Target: flagellar FliJ protein from Acidithiobacillus.

Target sequence: MTRKVDPANPWCPLEKHAEIKAQQAAQRVAEQQRRLSAAMHQQKTIDQYAQELSAKSSVWMGADAGCQAFLLGGIQQFQDTIRAVSKTQQSSVENLLSTRDVALEDLRSADAYRRRIVAISDQHALSLKQAAHRAERRLEDDLRNISPTWVFTDR

Starting minibinder sequence: GSNIDWNFENFSPEDKEAFRLMEEIVLEVMGMKDKSTEELEAIYVSKFAALYRRYKKYPYAKEFVMQALRTSRKGRRVLEELLKED

Backbone model:
């Protein structure tokens, strides 16, 4: 949502800076979320493959006493390797979760700061408007008292 | 029991291809009927030895093929010879 910005407002540079910082923090969160989503998808793919291999192995071992020992050993090595791959991927996902959480906290802080600056800017603008209104009313009263023939309209 | 860091991020496309081919070899040998244990072992060892020679430059594929060969006595002897060729 675009705010109207008064170039003469002394808070304008800070408001612009705060907006840029919040946008940059949001971009970092989006990037970390993309990385996390990709790593989680890869984790799911690895775990699905491990499940499929385990299911195949269980059928072969349970269905036939004639399954060759060297083949069972090969399948076991395959399972152990895939489990090691899954464990390493899980650690990567955990690290990306932590990094994403840091980026989210940075965004929350930047947005809180932006909101504070906007609130200060808005209060300052309201104060100027109220002061102008009081000055306008004072002028109307002065003209009424000093120049009775002068008629001005409402303000 | 491997010393290798099984980090999927570090797998080359060739490492991944080798894993796929190794699964295919195991399934192929398991599906062979009317063959003796000695015949099946010879085929298994022959196929994994070929994979070793093809993929030995790729560390994850190399390590996995070595472990697959170690599951049989004939495979261990063939692996010893393959290592001497390096």
């Amino acid at each position: 949502m675009t705010r109207k910005v008064d170039p003469a407002n002394p808070w304008c540079p800070l408001e612009k800076h705060a907006e840029i910082k919040a946008q940059q923090a949001a971009q970092r969160v989006a990037e970390q979320q993309r990385r996390l989503s990709a790593a989680m998808h890869q984790q799911k793919t690895i775990d699905q493959y491990a499940q499929e291999l385990s299911a195949k192995s269980s059928v072969w071992m349970g269905a036939d006493a004639g399954c060759q020992a060297f083949l069972l050993g090969g399948i076991q090595q395959f399972q152990d390797t895939i489990r090691a791959v899954s464990k390493t991927q899980q650690s990567s996902v955990e690290n990306l979760l932590s990094t994403r959480d840091v980026a989210l906290e940075d965004l929350r802080s930047a947005d809180a700061y932006r909101r504070r600056i906007v609130a200060i800017s808005d209060q300052h603008a309201l104060s100027l408007k109220q002061a102008a209104h009081r000055a306008e009313r004072r002028l109307e009263d002065d003209l009424r008292n000093i120049s009775p023939t002068w008629v001005f309209t409402d303000r | 029991g491997s010393n290798i860091d099984w980090n999927f991020e570090n797998f080359s496309p060739e490492d991944k291809e080798a894993f796929r081919l190794m699964e295919e070899i195991v399934l192929e040998v398991m599906g062979m009927k009317d063959k003796s244990t000695e015949e099946l072992e010879a085929i298994y060892v022959s196929k994994f030895a070929a994979l070793y020679r093809r993929y030995k430059k790729y560390p994850y594929a190399k390590e996995f093929v070595m472990q697959a060969l170690r599951t049989s006595r004939k495979g261990r002897r063939v692996l010893e010879e393959l290592l001497k060729e390096d």

All structures and binding changes described here are predictions of a computational model, not experimental observations.

## Design 1: Phe8 to His

When Phe8 to His is introduced into the starting binder, predicted binding declines. Phe8 lies in a binder loop against target Gln42 and Val85, whereas the histidine variant cannot be placed reliably on the target. A polar ring probably suits this partly hydrophobic patch less well. The starting design is retained.

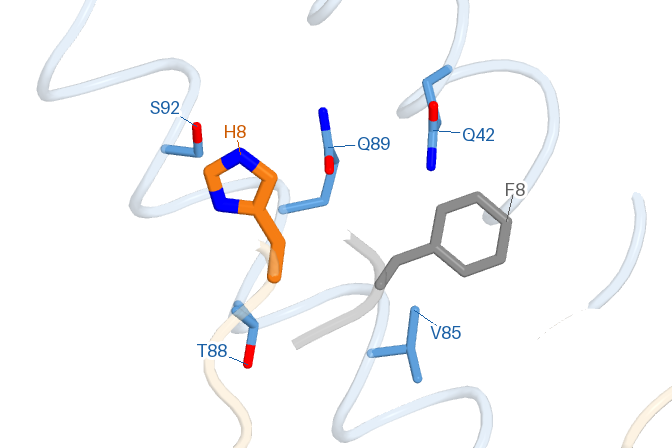
Phe8 to His, with the old side chain in gray, the new one in orange, and target residues including Gln42 and Val85 in blue. The close-ups each come from a single predicted structure, whose polar contacts are dashed; some don't hold up in repeat predictions, and the text doesn't count them.

## Design 2: Phe8 to Ile

The Phe8 to Ile variant gains predicted affinity. Isoleucine keeps the contacts with target Gln42 and Val85 and also reaches Ile46, suggesting that a branched aliphatic group fits here better than either ring. This becomes the best design so far.

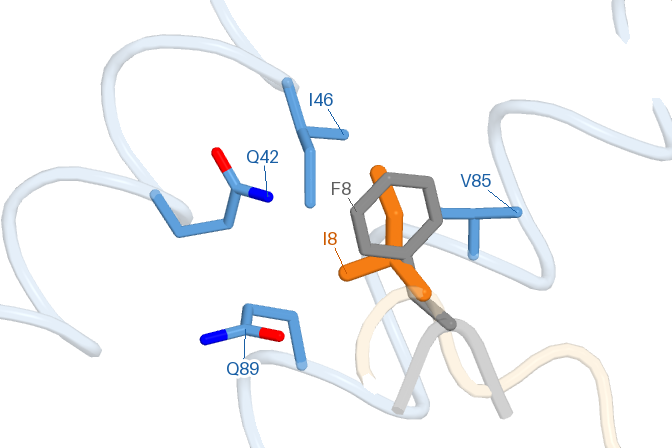
Phe8 to Ile beside target Gln42, Ile46, Val85 and Gln89.

## Design 3: Trp6 to Val

Trp6 to Val has a probable effect of greatly impairing binding. In the binder loop, Trp6 covers target Thr81, Ala84 and Val85 and makes a backbone hydrogen bond to Thr88. Valine is presumably too small to span this stretch of helix, and no dependable complex emerges. Trp6 stays.

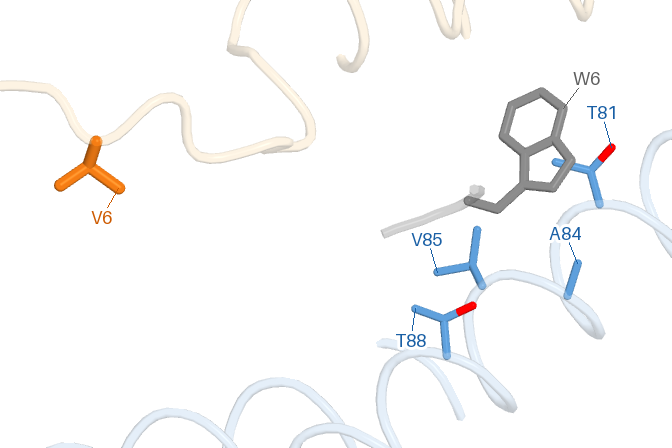
Trp6 to Val, overlaid on the earlier design's pose, with target Thr81, Ala84, Val85 and Thr88.

## Design 4: Asp5 to His and Thr71 to Trp

For this binder, Asp5 to His with Thr71 to Trp is predicted to hinder binding severely. Loop residue Asp5 only grazes target Thr88, while Thr71 in helix 3 sits against target Phe70 and Gly73 and hydrogen bonds to the Phe70 backbone. Tryptophan may be too bulky so near the target's main chain, but the variant's placement is uncertain and neither change is tested alone. Both are dropped.

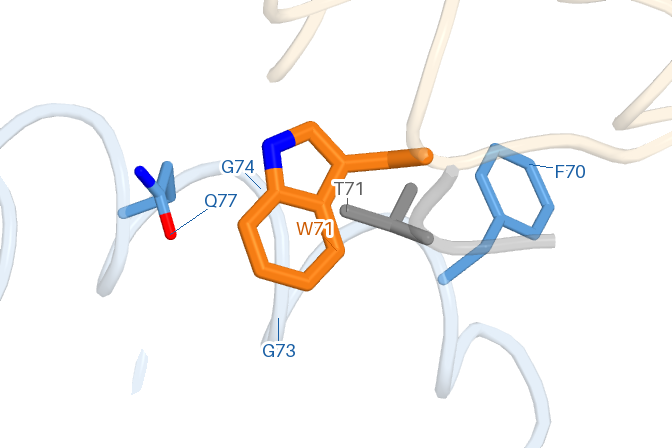
Thr71 to Trp beside target Phe70, Gly73, Gly74 and Gln77.

## Design 5: Leu27 to Ile

Leu27 to Ile may leave the binder about as potent as the best design so far, according to the model. Either isomer at this helix 1 position contacts target Trp60, so the branch point appears to matter little. Leu27 is kept.

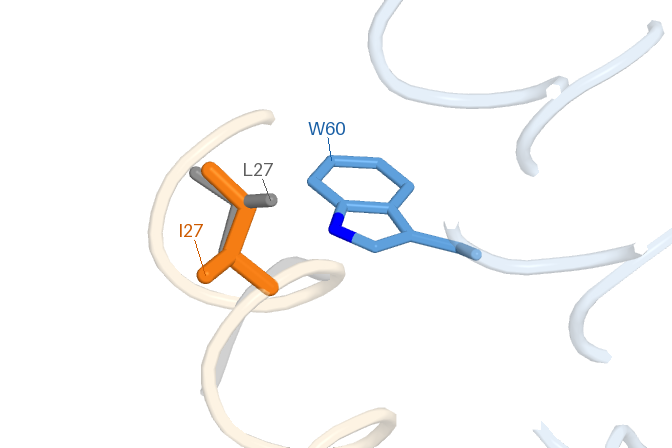
Leu27 to Ile beside target Trp60.

## Design 6: Val26 to Leu and Tyr44 to Glu

When Val26 to Leu and Tyr44 to Glu are introduced together, predicted binding declines sharply. Val26 in helix 1 meets target Ile75, and Tyr44 in helix 2 rests on target Phe70 and Leu71. The variant has no well-defined binding mode. A charge facing this hydrophobic surface is a plausible cause, although crowding by leucine could contribute. Neither change is kept.

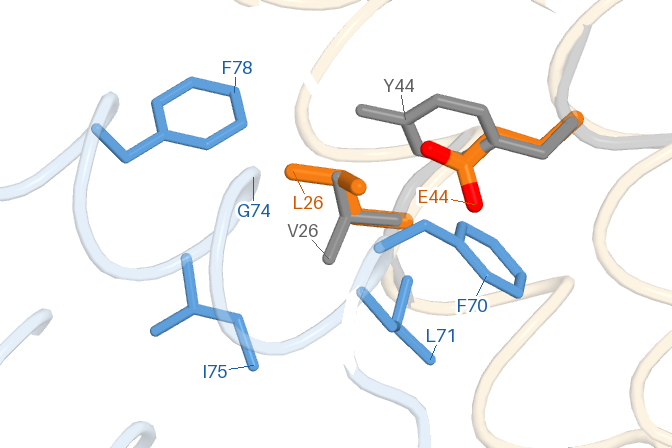
Val26 to Leu and Tyr44 to Glu, overlaid on the earlier design's pose, with target Phe70, Leu71 and Ile75.

## Design 7: Phe19 to His

The Phe19 to His variant loses much of its predicted affinity. Phe19 in helix 1 contacts target Thr81, and with histidine the model fails to settle on a convincing complex. The site seems to need a nonpolar side chain rather than simply a ring. Phe19 remains.

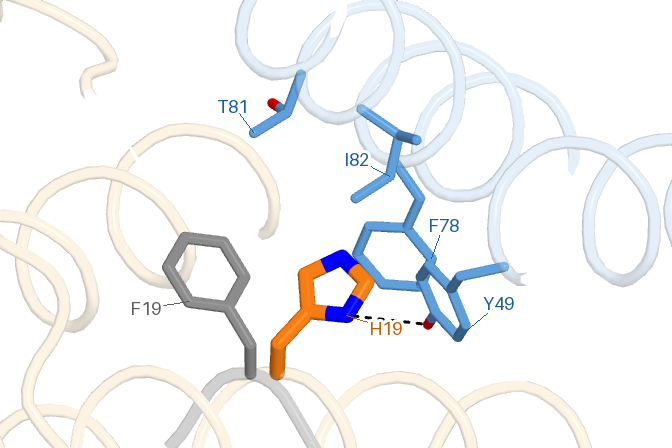
Phe19 to His among target Tyr49, Phe78, Thr81 and Ile82.

## Design 8: Glu23 to Leu

For Glu23 to Leu, the prediction is a large improvement in binding. Glu23 in helix 1 lies against target Tyr49 and Phe78, with a hydrogen bond to Tyr49 and a salt bridge to Lys56. Leucine gives up both polar interactions, keeps both aromatic neighbors and adds target Leu53. Those polar bonds probably do not repay the cost of partly burying a carboxylate.

Other contacts also shift: binder Arg20 gains target Tyr49, and binder Leu27 moves from target Trp60 to Glu52. This becomes the best design so far.

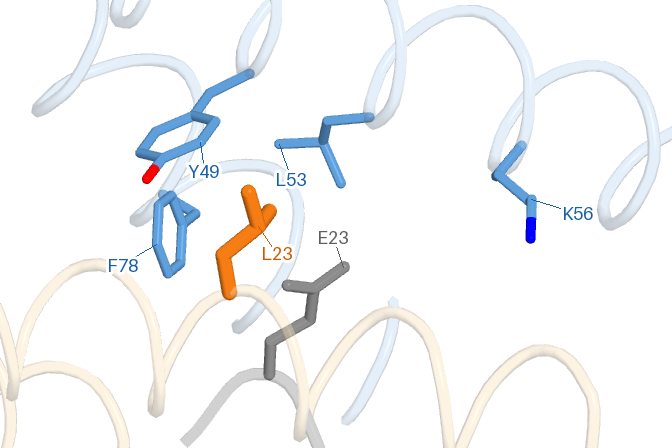
Glu23 to Leu among target Tyr49, Leu53, Lys56 and Phe78.

## Design 9: Leu23 to Gly

For this binder, Leu23 to Gly is expected to hinder binding. Glycine loses target Leu53 and scarcely reaches Tyr49 and Phe78, and binder Met22 also parts from target Phe78. This supports the inference that position 23 needs nonpolar bulk, though glycine may also weaken the helix. Leu23 is retained.

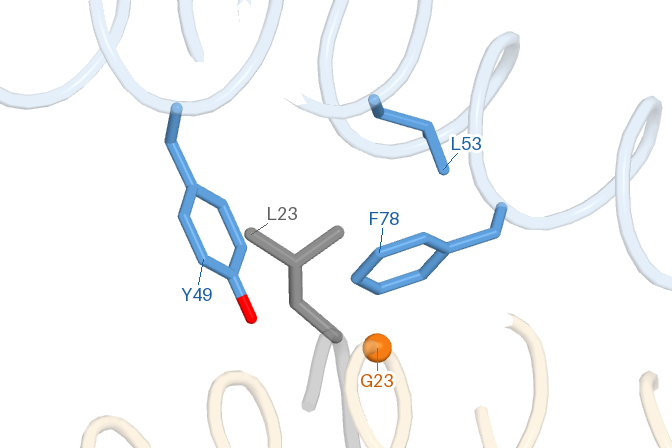
Leu23 to Gly beside target Tyr49, Leu53 and Phe78.

## Design 10: Met30 to Asn

Met30 to Asn is predicted to render the binder far less potent than the best design so far. From helix 1, Met30 reaches target Lys56, Ser57, Trp60, Leu71 and Ile75; asparagine keeps only Trp60 and Leu71. Binder Val26 and Leu27 pick up contacts with target Trp60, but these apparently cannot replace a long, flexible hydrophobic side chain. Met30 stays.

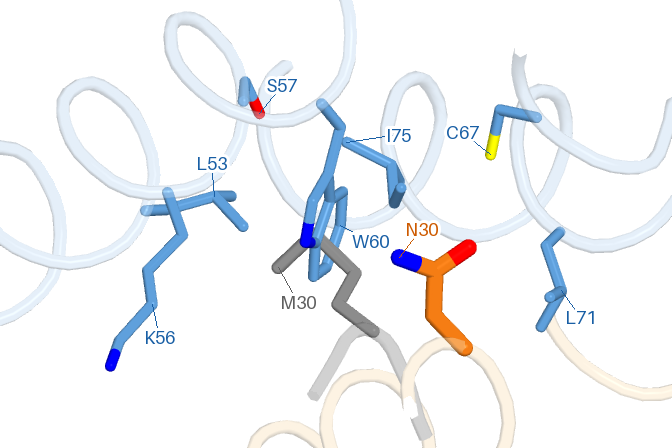
Met30 to Asn among target Lys56, Ser57, Trp60, Leu71 and Ile75.

## Design 11: Glu9 to Asn and Glu41 to Tyr

When Glu9 to Asn and Glu41 to Tyr are introduced, modelled binding declines steeply. Loop residue Glu9 hardly engages the target, whereas asparagine hydrogen bonds to target Gln42, Gln89 and Ser92. Position 41 in helix 2 contacts target Phe70 either way.

However, target Phe70 loses its contact with binder Tyr44 and its backbone hydrogen bond with binder Thr71, and target Leu71 loses binder Met30. Disturbance of this patch may outweigh the new bonds, but the effects of the two changes cannot be separated. Both are discarded.

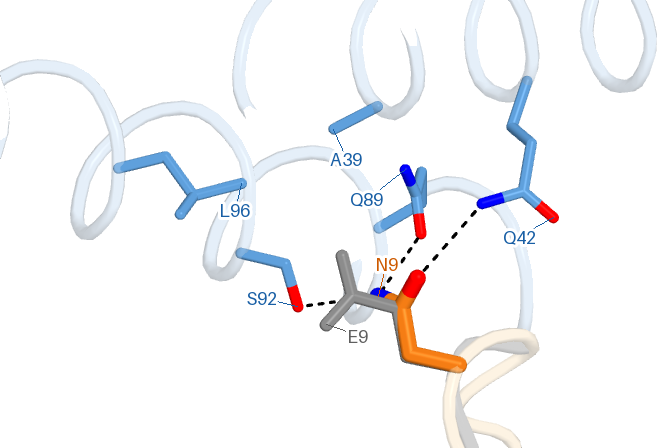
Glu9 to Asn near target Gln42, Gln89 and Ser92.

## Design 12: Thr71 to Leu

Thr71 to Leu is a probable wash for predicted binding. Leucine stays against target Phe70 and Gly73 but loses Gly74 and the hydrogen bond to the Phe70 backbone. That bond thus appears dispensable, perhaps because gains elsewhere, such as binder Phe64 meeting target Gln77, offset the losses. Thr71 is kept.

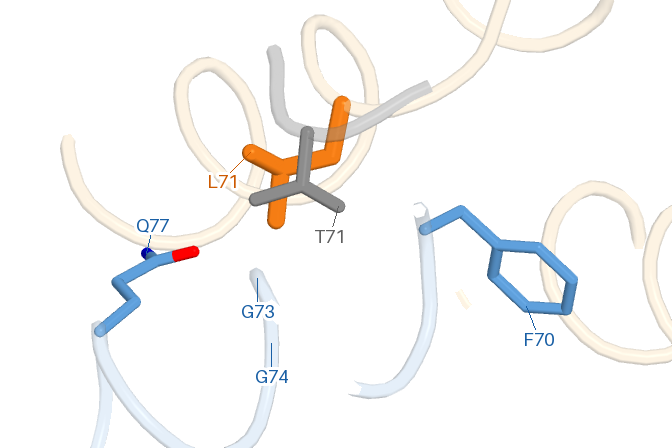
Thr71 to Leu beside target Phe70, Gly73, Gly74 and Gln77.

## Design 13: Asp5 to Ala

For this binder, Asp5 to Ala is computed to be roughly binding-neutral. Aspartate only brushes target Thr88, and alanine makes no consistent contact. This tolerance points toward Trp71 as the problem in design 4, without clearing His5. Asp5 remains.

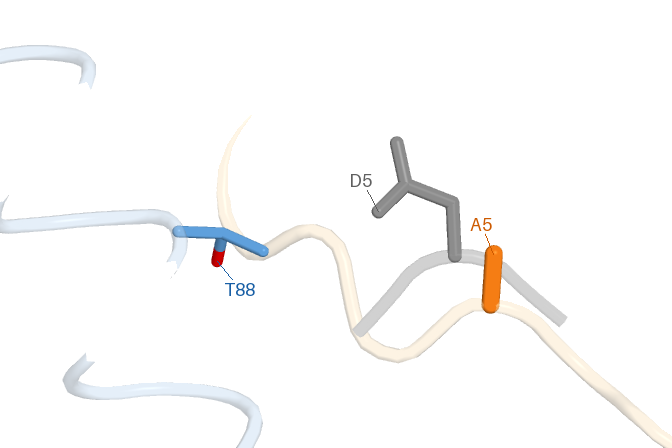
Asp5 to Ala near target Thr88.

## Design 14: Asn7 to Gln and Thr37 to His

Asn7 to Gln with Thr37 to His is expected to render the binder much less potent. Loop position 7 largely withdraws from target Thr88, while position 37 in helix 2 keeps target Gln68 and adds Phe70. Binder Leu27 also loses target Leu53. These modest shifts do not explain so large a decline, and neither change is carried forward.

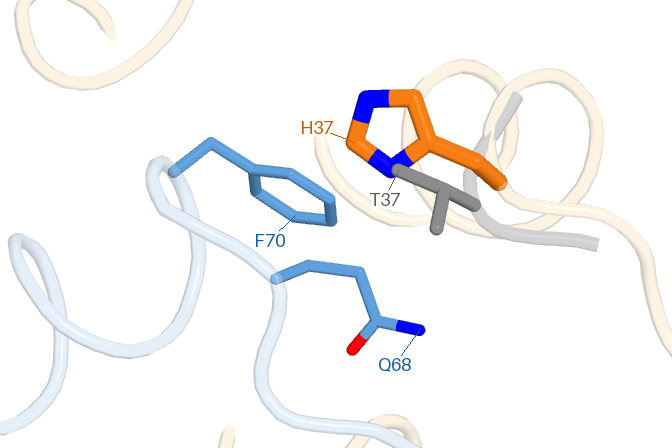
Thr37 to His beside target Gln68 and Phe70.

## Design 15: Met22 to Val and Ala68 to Gln

When Met22 to Val and Ala68 to Gln are introduced, predicted binding improves. Valine in helix 1 preserves methionine's contact with target Phe78. In helix 3, where alanine makes no lasting contact, glutamine reaches target Gly74 and hydrogen bonds to its backbone, which glycine leaves accessible. Binder Phe19 also gains target Val85. The new bond may contribute, but credit belongs to the pair. This becomes the best design so far.

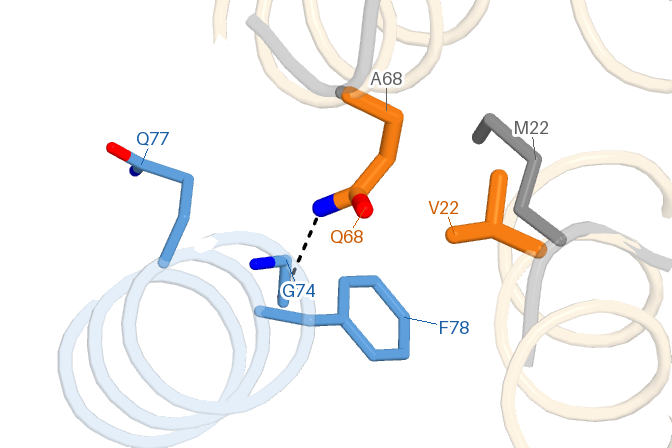
Ala68 to Gln and Met22 to Val beside target Gly74, Gln77 and Phe78.

## Design 16: Gln68 to Tyr

The Gln68 to Tyr variant of the binder loses predicted affinity. Tyrosine spreads over target Gly74, Gln77 and Phe78, and the hydrogen bond moves from the Gly74 backbone to that of Phe78. Binder Thr37 also loses target Phe70. Despite the ring's broader contact, slender glutamine seems to fit better and is retained.

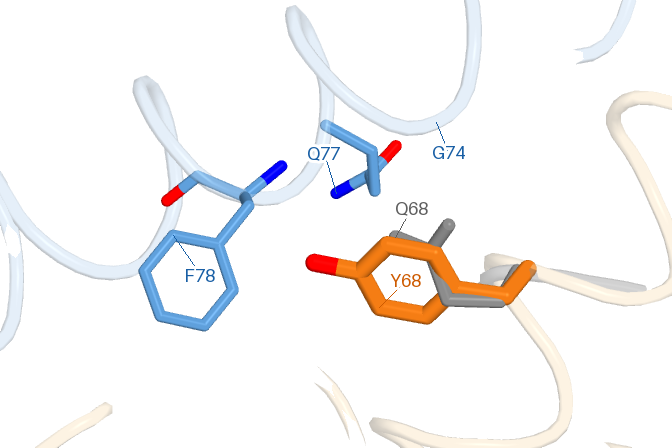
Binder Gln68 to Tyr beside target Gly74, Gln77 and Phe78.

## Design 17: Leu27 to Trp and Gly31 to Arg

For Leu27 to Trp with Gly31 to Arg, the prediction is impaired binding. Both lie in helix 1. Tryptophan keeps target Glu52 and Lys56 but loses Leu53, and arginine finds no stable partner where glycine skims target Lys56. Binder Arg20 also loses its contact with target Tyr49 and its salt bridge to Glu52. Added bulk may displace the helix, though neither change is isolated. Both are dropped.

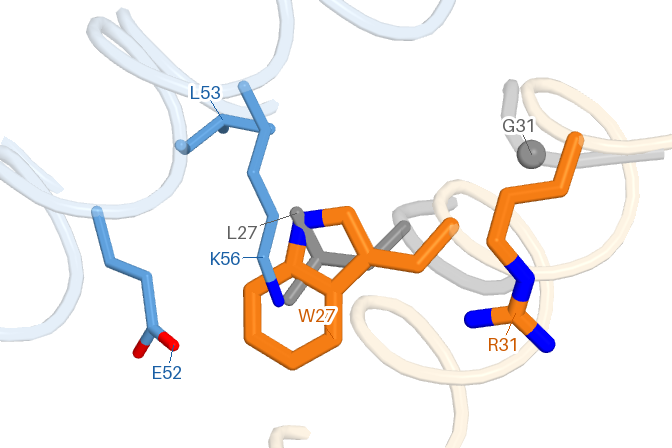
Leu27 to Trp and Gly31 to Arg beside target Glu52, Leu53 and Lys56.

## Final design

Design 15 is the best overall, with a confidently modelled interface and far better predicted binding than the start. It carries Phe8 to Ile, Met22 to Val, Glu23 to Leu and Ala68 to Gln.

Final sequence: GSNIDWNIENFSPEDKEAFRLVLEIVLEVMGMKDKSTEELEAIYVSKFAALYRRYKKYPYAKEFVMQQLRTSRKGRRVLEELLKED

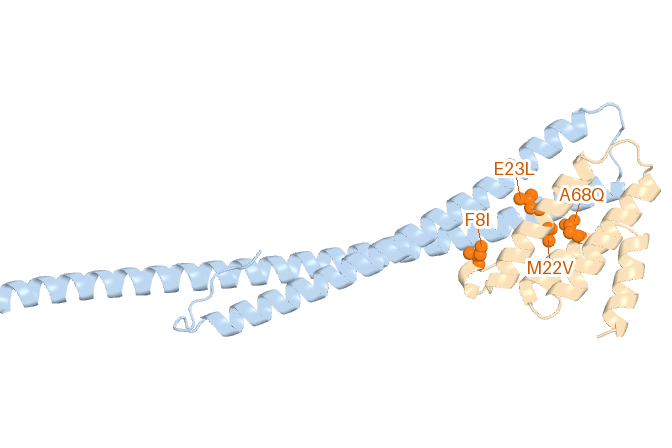
The final complex, with the target in pale blue, the binder in pale orange, and side chains that differ from the start as orange spheres.

## What the target wants from a binder

The predictions favor a largely hydrophobic face laid along the target's helices. In the binder loop, this means a broad aromatic Trp6 over target Thr81, Ala84 and Val85, and a branched Ile8 reaching target Ile46. In helix 1, they favor nonpolar Phe19 and Leu23 against target Tyr49 and Phe78, and a long Met30 extending to target Trp60, Leu71 and Ile75.

With less certainty, because the evidence involves paired changes, they favor binder Tyr44 on target Phe70 and Leu71, and Val22 together with a binder Gln68 that bonds to the target Gly74 backbone. The binder tolerates Ala5, Leu71 and, in an earlier background, Ile27.

The predictions disfavor histidine at binder positions 8 and 19, a small side chain at 6, glutamate or glycine at 23, and a short polar residue at 30. They also disfavor a large ring at 68, and possibly at 27 and 71. Extra contacts or hydrogen bonds do not by themselves improve predicted binding, particularly when existing hydrophobic packing is lost.